The target is the addiction module antidote protein, HigA family, from Gammaproteobacteria.

Target sequence: MMIHEPLHPGVILKDVLIDGTGLSISEAADRLGITRTTLSRLLNQHAGISPEMALRLSRFLNTSIDMWINLQSQYDIWNVKQNATNINIIPLERNVV

Starting nanobody binder, numbered sequentially along the chain: QVQLQESGGGLVQAGGSLRLSCAASRSNYMILRMNWYRQPPGMQRELVATILGPGTTNYADSVKGRFTISRDRARNTVYLQMNSLKPEDTGVYYCNALAYGRVTGPVGKYWGQGTQVTVSS

Co-folded model of the target and the binder:
């Protein structure tokens, strides 16, 4: 069964913060109260959305914090599942007789 | 899923006005960004106007000052007021949304089926 790769949060952020606003990366970073480098790492998929970043995005874009956390989590879950073949865990519940 | 339905297209003479509407389905989805694109005959689809969740707008240079994007949050509808229409504004106009589920949080892009705008000289 194939699971569709979700868009990385950086792609969504570029869409709403840059493409949608017409702001430069430097301008968007300034409005978010972060460095250009910090924002660039998010947009280029080199960093994930932390809870603090989710708060900043929620305030700037008038969303819930949970939206950004869930976006990041959905990508992280998909990503770990692609590498899960080497993770073998025996379920806690078993026959004890 | 968000379903988008455009309306308000038609035939109009140069210098005239039209107002397009894009109604989003009533679901537990929130709109991050709504867009109007247009596809002129024989050309690629191009962005015309955008509105973000907070209300910030942006426009293509070719329509600035003539077109206005707006939103009715209560009706979950986005409008494109097109004034001083020119023949080069002719094309199929598509509504597009970037939206997320309020409870679950998935983000998706959704497209309407398009509405024809024809501006005659």
């Amino acid at each position: 069964m194939m699971i569709h790769e979700p868009l990385h949060p950086g792609v969504i952020l570029k869409d709403v913060l840059i493409d949608g606003t017409g702001l430069s990366i430097s301008e968007a970073a300034d409005r978010l109260g972060i460095t250009r480098t910090t924002l660039s790492r998010l947009l280029n998929q080199h960093a994930g959305i932390s809870p603090e970043m989710a708060l900043r995005l929620s305030r700037f874009l008038n969303t819930s914090i949970d939206m950004w956390i869930n976006l990041q989590s959905q990508y992280d879950i998909w990503n770990v599942k692609q590498n899960a073949t080497n993770i073998n865990i025996i379920p806690l519940e078993r026959n004890v007789v | 899923q968000v379903q988008l339905q455009e309306s308000g297209g038609g035939l109009v003479q140069a210098g005239g006005s039209l107002r397009l509407s894009c109604a989003a389905s009533r679901s537990n989805y929130m709109i991050l960004r709504m867009n109007w694109y247009r596809q002129p005959p024989g050309m690629q689809r191009e962005l015309v106007a955008t509105i973000l969740g907070p209300g910030t707008t942006n426009y293509a240079d070719s329509v600035k000052g003539r077109f206005t994007i707006s939103r009715d949050r209560a009706r979950n509808t986005v409008y494109l007021q097109m004034n001083s229409l020119k023949p080069e504004d002719t094309g199929v106009y598509y509504c597009n949304a970037l939206a997320y589920g309020r409870v679950t949080g998935p983000v998706g892009k959704y497209w309407g089926q398009g509405t024809q705008v024809t501006v005659s000289s």

All structures and binding outcomes here are computed predictions, not measurements.

## Mutant 1

Problem: Is the M30I mutant predicted to bind worse than the parent, the starting nanobody?

Solution: Yes, worse, so the edit is dropped. Binder M30, in CDR1, has no steady target contact, yet the mutant has no reliable pose. The contacts do not explain this.

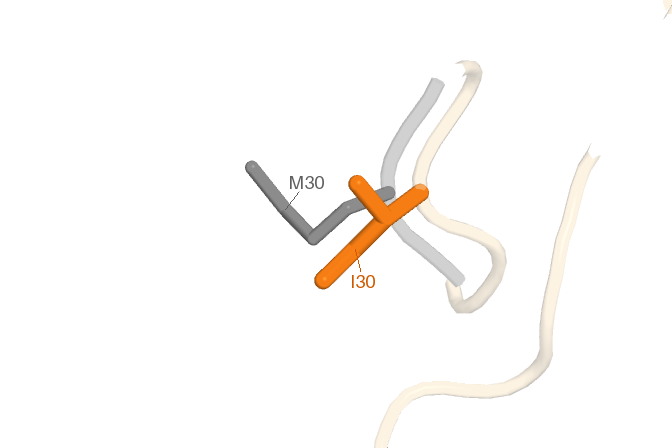
M30I, with the old side chain gray and the new orange; target residues, blue in other close-ups, are too distant to draw. The close-ups each come from a single predicted structure, whose polar contacts are dashed; the text counts only contacts that most of the models share.

## Mutant 2

Problem: Is Y100W bad news for predicted binding?

Solution: Yes, it suffers greatly. Binder Y100, in CDR3, rests against target T63 and M67. With tryptophan the nanobody cannot be placed confidently, perhaps because the larger ring fits poorly.

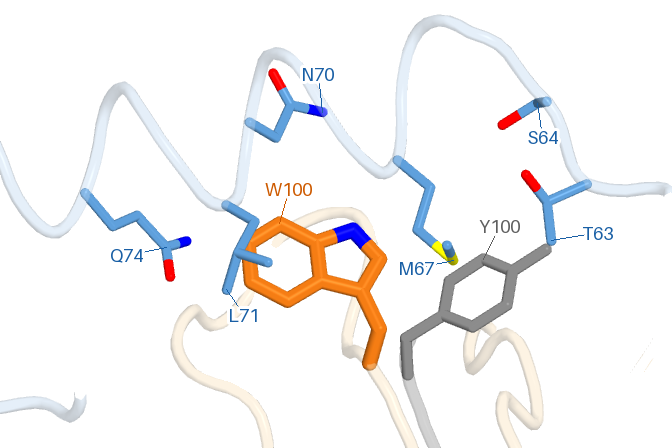
Y100W with target T63, S64, M67, N70, L71 and Q74.

## Mutant 3

Problem: True or false: R33M strengthens predicted binding.

Solution: False; it is essentially unchanged, and the parent stays. Binder R33, in CDR1, forms a salt bridge and a hydrogen bond to the backbone at target D15, and touches D19 and G20. Methionine instead lies against target D15 and V16. Binder L98 loses target D15, while binder N58 gains a hydrogen bond to the target's D19 backbone. Gains may offset losses.

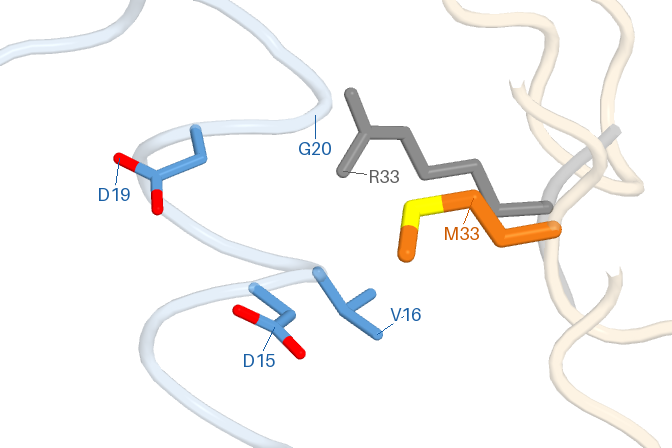
R33M with target D15, V16, D19 and G20.

## Mutant 4

Problem: Is the mutant with R33M and V107F predicted to bind worse than the parent?

Solution: No, they are comparable, and neither edit is kept. M33 again trades polar bonds for contact with target D15 and V16. In CDR3, F107 keeps valine's contacts with target I12 and L71 and adds M67. Binder L32 gains target V16 and W68, while binder L52 loses G20. The extra hydrophobic contact brings no evident benefit.

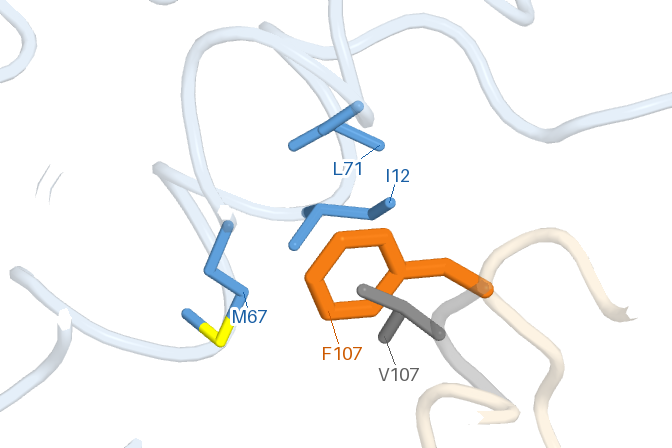
V107F with target I12, M67 and L71.

## Mutant 5

Problem: Does L32E spell trouble for predicted binding?

Solution: Yes, it falls sharply. Binder L32, in CDR1, sits against target M67, and the mutant has no dependable pose. A charge is probably costly beside that hydrophobic side chain.

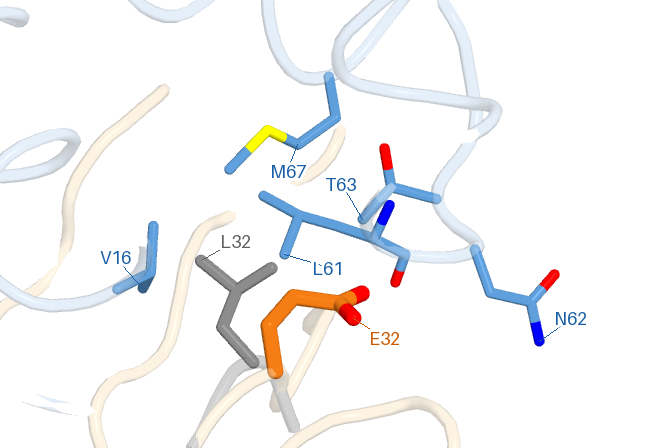
L32E, overlaid on the parent's pose, with target V16, L61, N62, T63 and M67.

## Mutant 6

Problem: True or false: R33E with K109R strengthens predicted binding.

Solution: False; it gets much weaker. Binder R33 and K109, the latter in CDR3, both form salt bridges with target D15, and no convincing complex emerges after the edits. Glutamate plausibly repels D15, whereas K109R preserves the charge, but neither edit is tested alone.

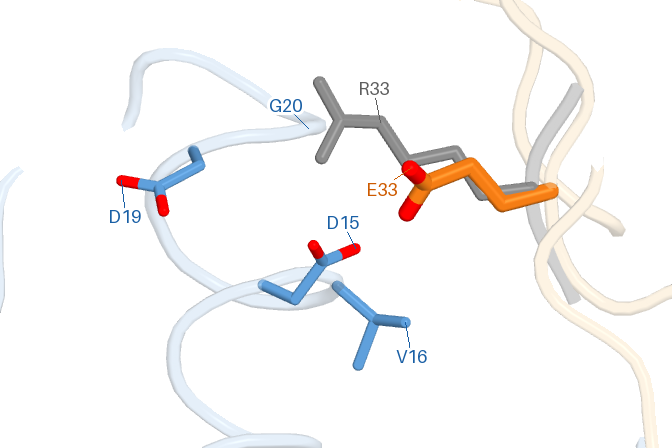
R33E, overlaid on the parent's pose, with target D15, V16, D19 and G20.

## Mutant 7

Problem: Is the mutant with L52A and G105M predicted to bind worse than the parent?

Solution: Yes, far worse, with no reliable pose. Binder L52, in CDR2, covers target V16, G20 and T21, while G105, in CDR3, only grazes target Q74. Alanine may leave a gap, or methionine may strain the loop; their effects cannot be separated.

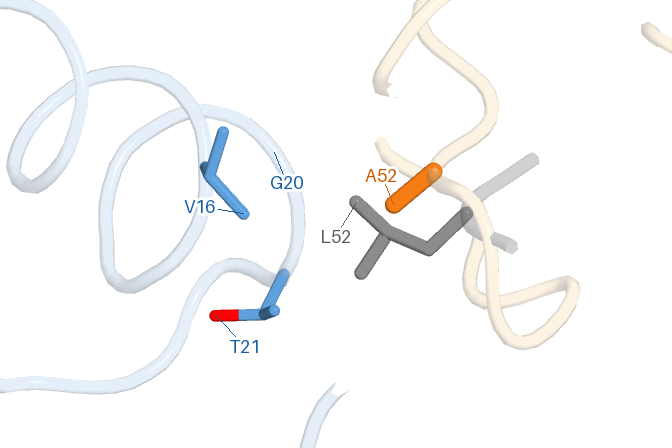
L52A with target V16, G20 and T21.

## Mutant 8

Problem: Is Y100M bad news for predicted binding?

Solution: Yes, it suffers badly. Replacing the tyrosine that meets target T63 and M67 leaves the binder's placement uncertain. Since flexible methionine and bulky tryptophan both fail, the site seems to need tyrosine's shape or hydroxyl, beyond simple hydrophobicity.

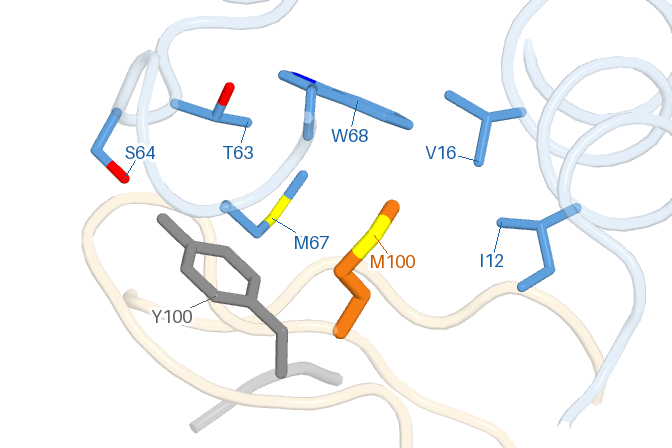
Y100M with target I12, V16, T63, S64, M67 and W68.

## Mutant 9

Problem: True or false: G53R strengthens predicted binding.

Solution: True, it improves, and this mutant becomes the parent. Binder G53, in CDR2, makes no lasting contact, but arginine lies against target N62 and hydrogen-bonds to its backbone. Binder M30 also gains target T63, and binder Y100 gains target L71. The long, polar side chain appears to extend the interface onto a target loop.

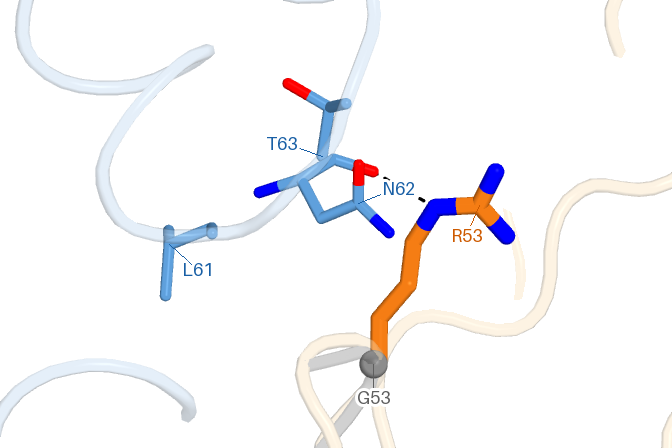
G53R with target L61, N62 and T63.

## Mutant 10

Problem: Is the L32T mutant predicted to bind worse than the parent?

Solution: Yes, far worse. Leucine contacts target M67, while threonine yields no trustworthy pose. As with glutamate, a more polar residue probably cannot replace that hydrophobic contact.

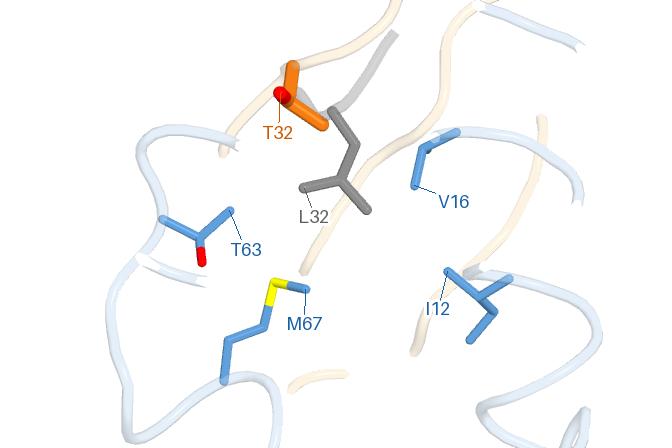
L32T, overlaid on the parent's pose, with target I12, V16, T63 and M67.

## Mutant 11

Problem: With G53R in the parent, is R33M bad news for predicted binding?

Solution: Yes, it suffers greatly. Methionine again touches target D15 and V16 without arginine's salt bridge or hydrogen bond. Binder N58 gains target D19 and T21, and binder L98 loses D15. This time, binder M30 and Y100 also lose their recently gained contacts with target T63 and L71, which may explain why a once neutral edit is now costly.

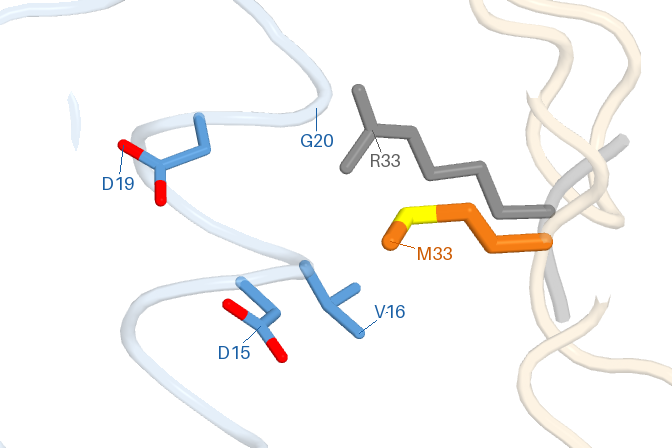
R33M with target D15, V16, D19 and G20.

## Mutant 12

Problem: True or false: R33V strengthens predicted binding.

Solution: False; it gets much weaker, and the pose is uncertain. Short, uncharged valine cannot reproduce arginine's bonds to target D15, which is the likely cost.

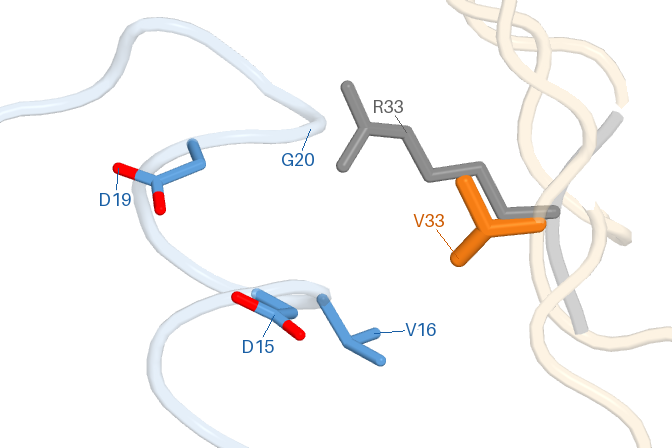
R33V with target D15, V16, D19 and G20.

## Mutant 13

Problem: Is the L32F mutant predicted to bind worse than the parent?

Solution: Yes, far worse, with no convincing complex. Phenylalanine is hydrophobic, but its ring may not fit where leucine meets target M67. Alongside L32E and L32T, this suggests that both shape and hydrophobicity matter.

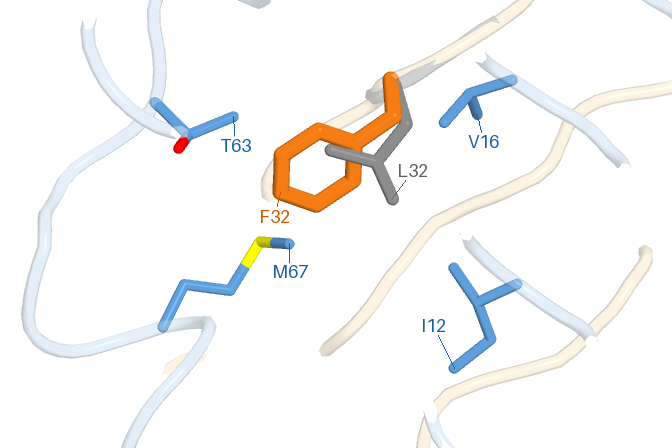
L32F, overlaid on the parent's pose, with target I12, V16, T63 and M67.

## Mutant 14

Problem: Does L98S spell trouble for predicted binding?

Solution: Yes, it drops steeply. Binder L98, in CDR3, leans on target D15, and serine gives no dependable pose. Leucine may shelter the neighboring salt bridges from water, which a small polar residue would do poorly.

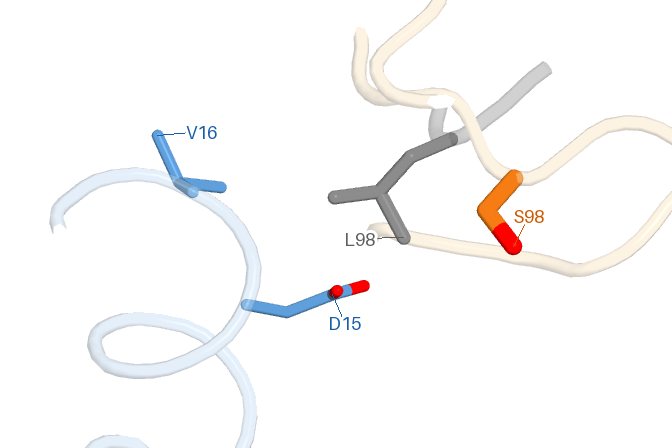
L98S with target D15 and V16.

## Mutant 15

Problem: True or false: R53L strengthens predicted binding.

Solution: False; it gets much weaker. Arginine touches target N62 and hydrogen-bonds to its backbone. Leucine's side chain cannot form that bond, which may be why the mutant cannot be placed confidently.

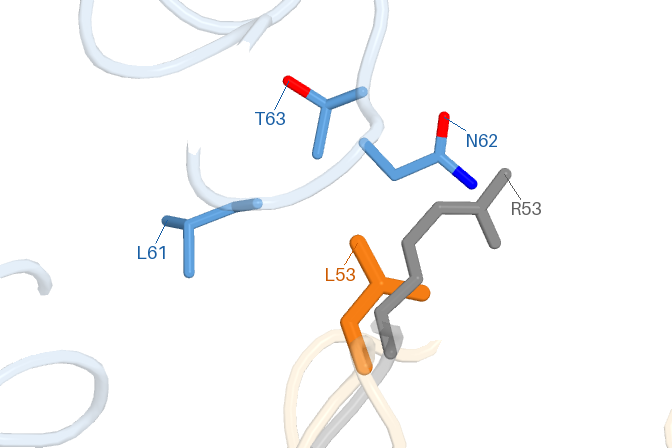
R53L with target L61, N62 and T63.

## Mutant 16

Problem: Is the R53I mutant predicted to bind worse than the parent?

Solution: Yes, far worse, again without a reliable pose. Like leucine, isoleucine adds bulk with no side-chain hydrogen bond for target N62, suggesting that this loop prefers a long, polar partner.

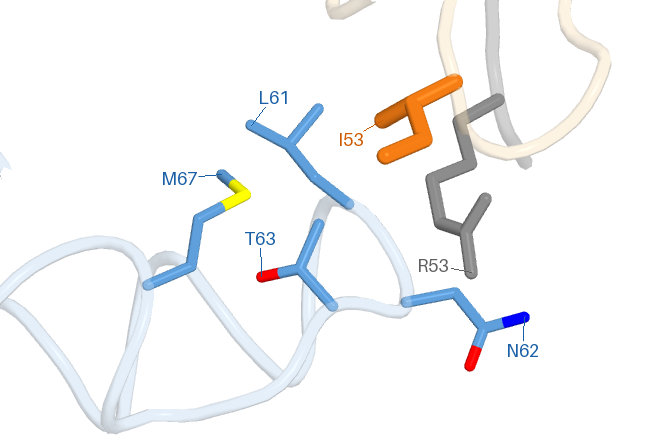
R53I with target L61, N62, T63 and M67.

## Mutant 17

Problem: With G53R in the parent, are R33M and V107F together bad news for predicted binding?

Solution: Yes, it suffers, and the parent stays. M33 gives up arginine's bonds to target D15, while F107 adds target M67 and W68 to I12 and L71. Binder L32 shifts from target M67 to V16 and W68. The loss is milder than with R33M alone, so phenylalanine may partly compensate.

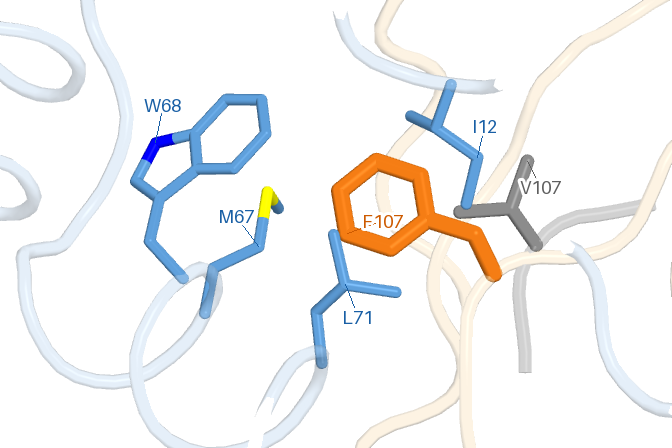
V107F with target I12, M67, W68 and L71.

## Mutant 18

Problem: True or false: T104R strengthens predicted binding.

Solution: True, it improves, and T104R joins G53R in the parent. Binder T104, in CDR3, has no steady contact just before this edit, whereas R104 hydrogen-bonds through its backbone to target Q74. Threonine makes that same bond in the starting nanobody, so arginine may help indirectly, through loop shape.

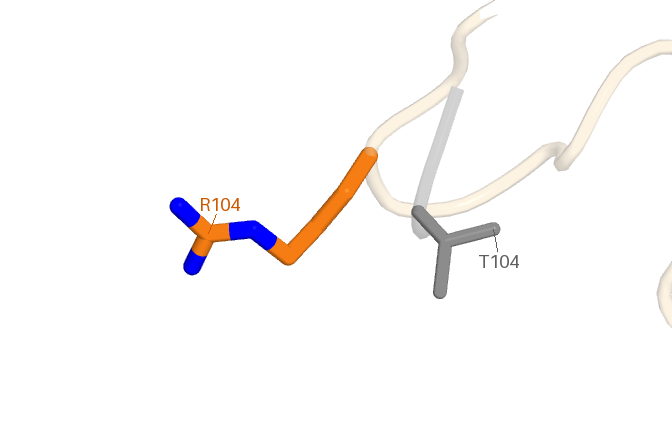
T104R, with no target residue near enough to draw.

## Mutant 19

Problem: Is the mutant with M30I and P106S predicted to bind worse than the parent?

Solution: No, it is better, and both edits are kept. Binder M30 rests on target T63, while I30 only brushes M67. In CDR3, P106 grazes target H4 and Q74, and S106 grazes L71. Binder Y100 and R104 lose hydrogen bonds to target N70 and Q74, respectively, and R53 keeps only its hydrogen bond to target N62. These contacts do not explain the gain. M30I alone hurts in an earlier parent, but neither edit is isolated in this one.

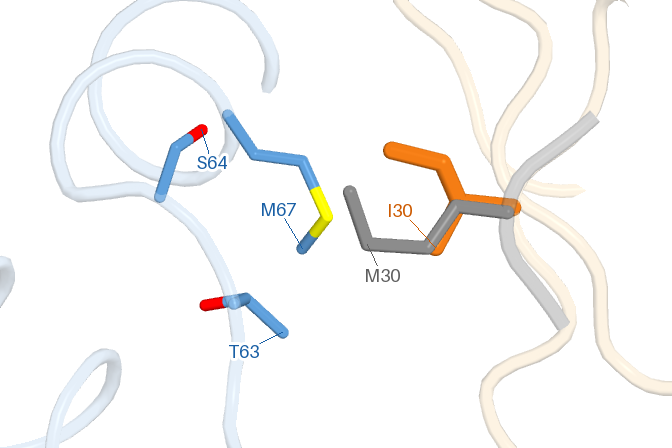
M30I with target T63, S64 and M67.

## What the target wants

The best design carries M30I, G53R, T104R and P106S. It has a confidently modelled interface and is predicted to bind far better than the starting nanobody.

Final sequence: QVQLQESGGGLVQAGGSLRLSCAASRSNYIILRMNWYRQPPGMQRELVATILRPGTTNYADSVKGRFTISRDRARNTVYLQMNSLKPEDTGVYYCNALAYGRVRGSVGKYWGQGTQVTVSS

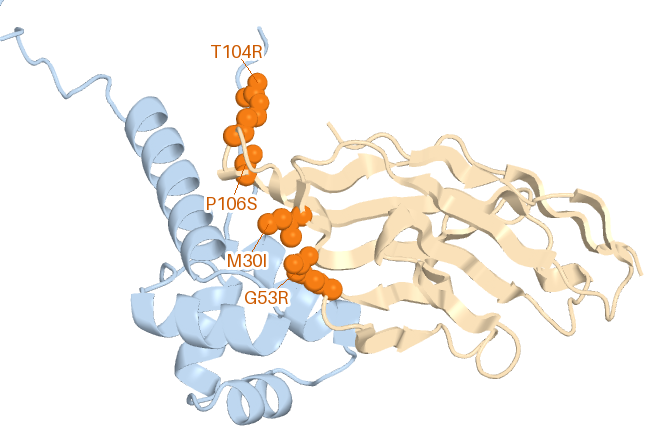
The final complex, with the target pale blue, the binder pale orange and the changed side chains as orange spheres.

The predictions favor positive charges at binder R33 and K109 around target D15, with L98 alongside. They also favor closely fitted hydrophobic contacts: binder L32 against target M67, Y100 against target M67 and L71, and V107 against target I12 and L71. Position 107 appears to tolerate phenylalanine too.

In CDR2, L52 covers target V16, G20 and T21, flanked by binder T50 and P54, and arginine at 53 reaches the target's N62 backbone. Arginine at binder 104 and the I30 and S106 pair are also favored, for unclear reasons.

The predictions argue against polar or aromatic replacements for binder L32, tryptophan or methionine at 100, serine at 98, and branched hydrophobic residues at 53. Replacing R33 is at best neutral, and costly once R53 is present.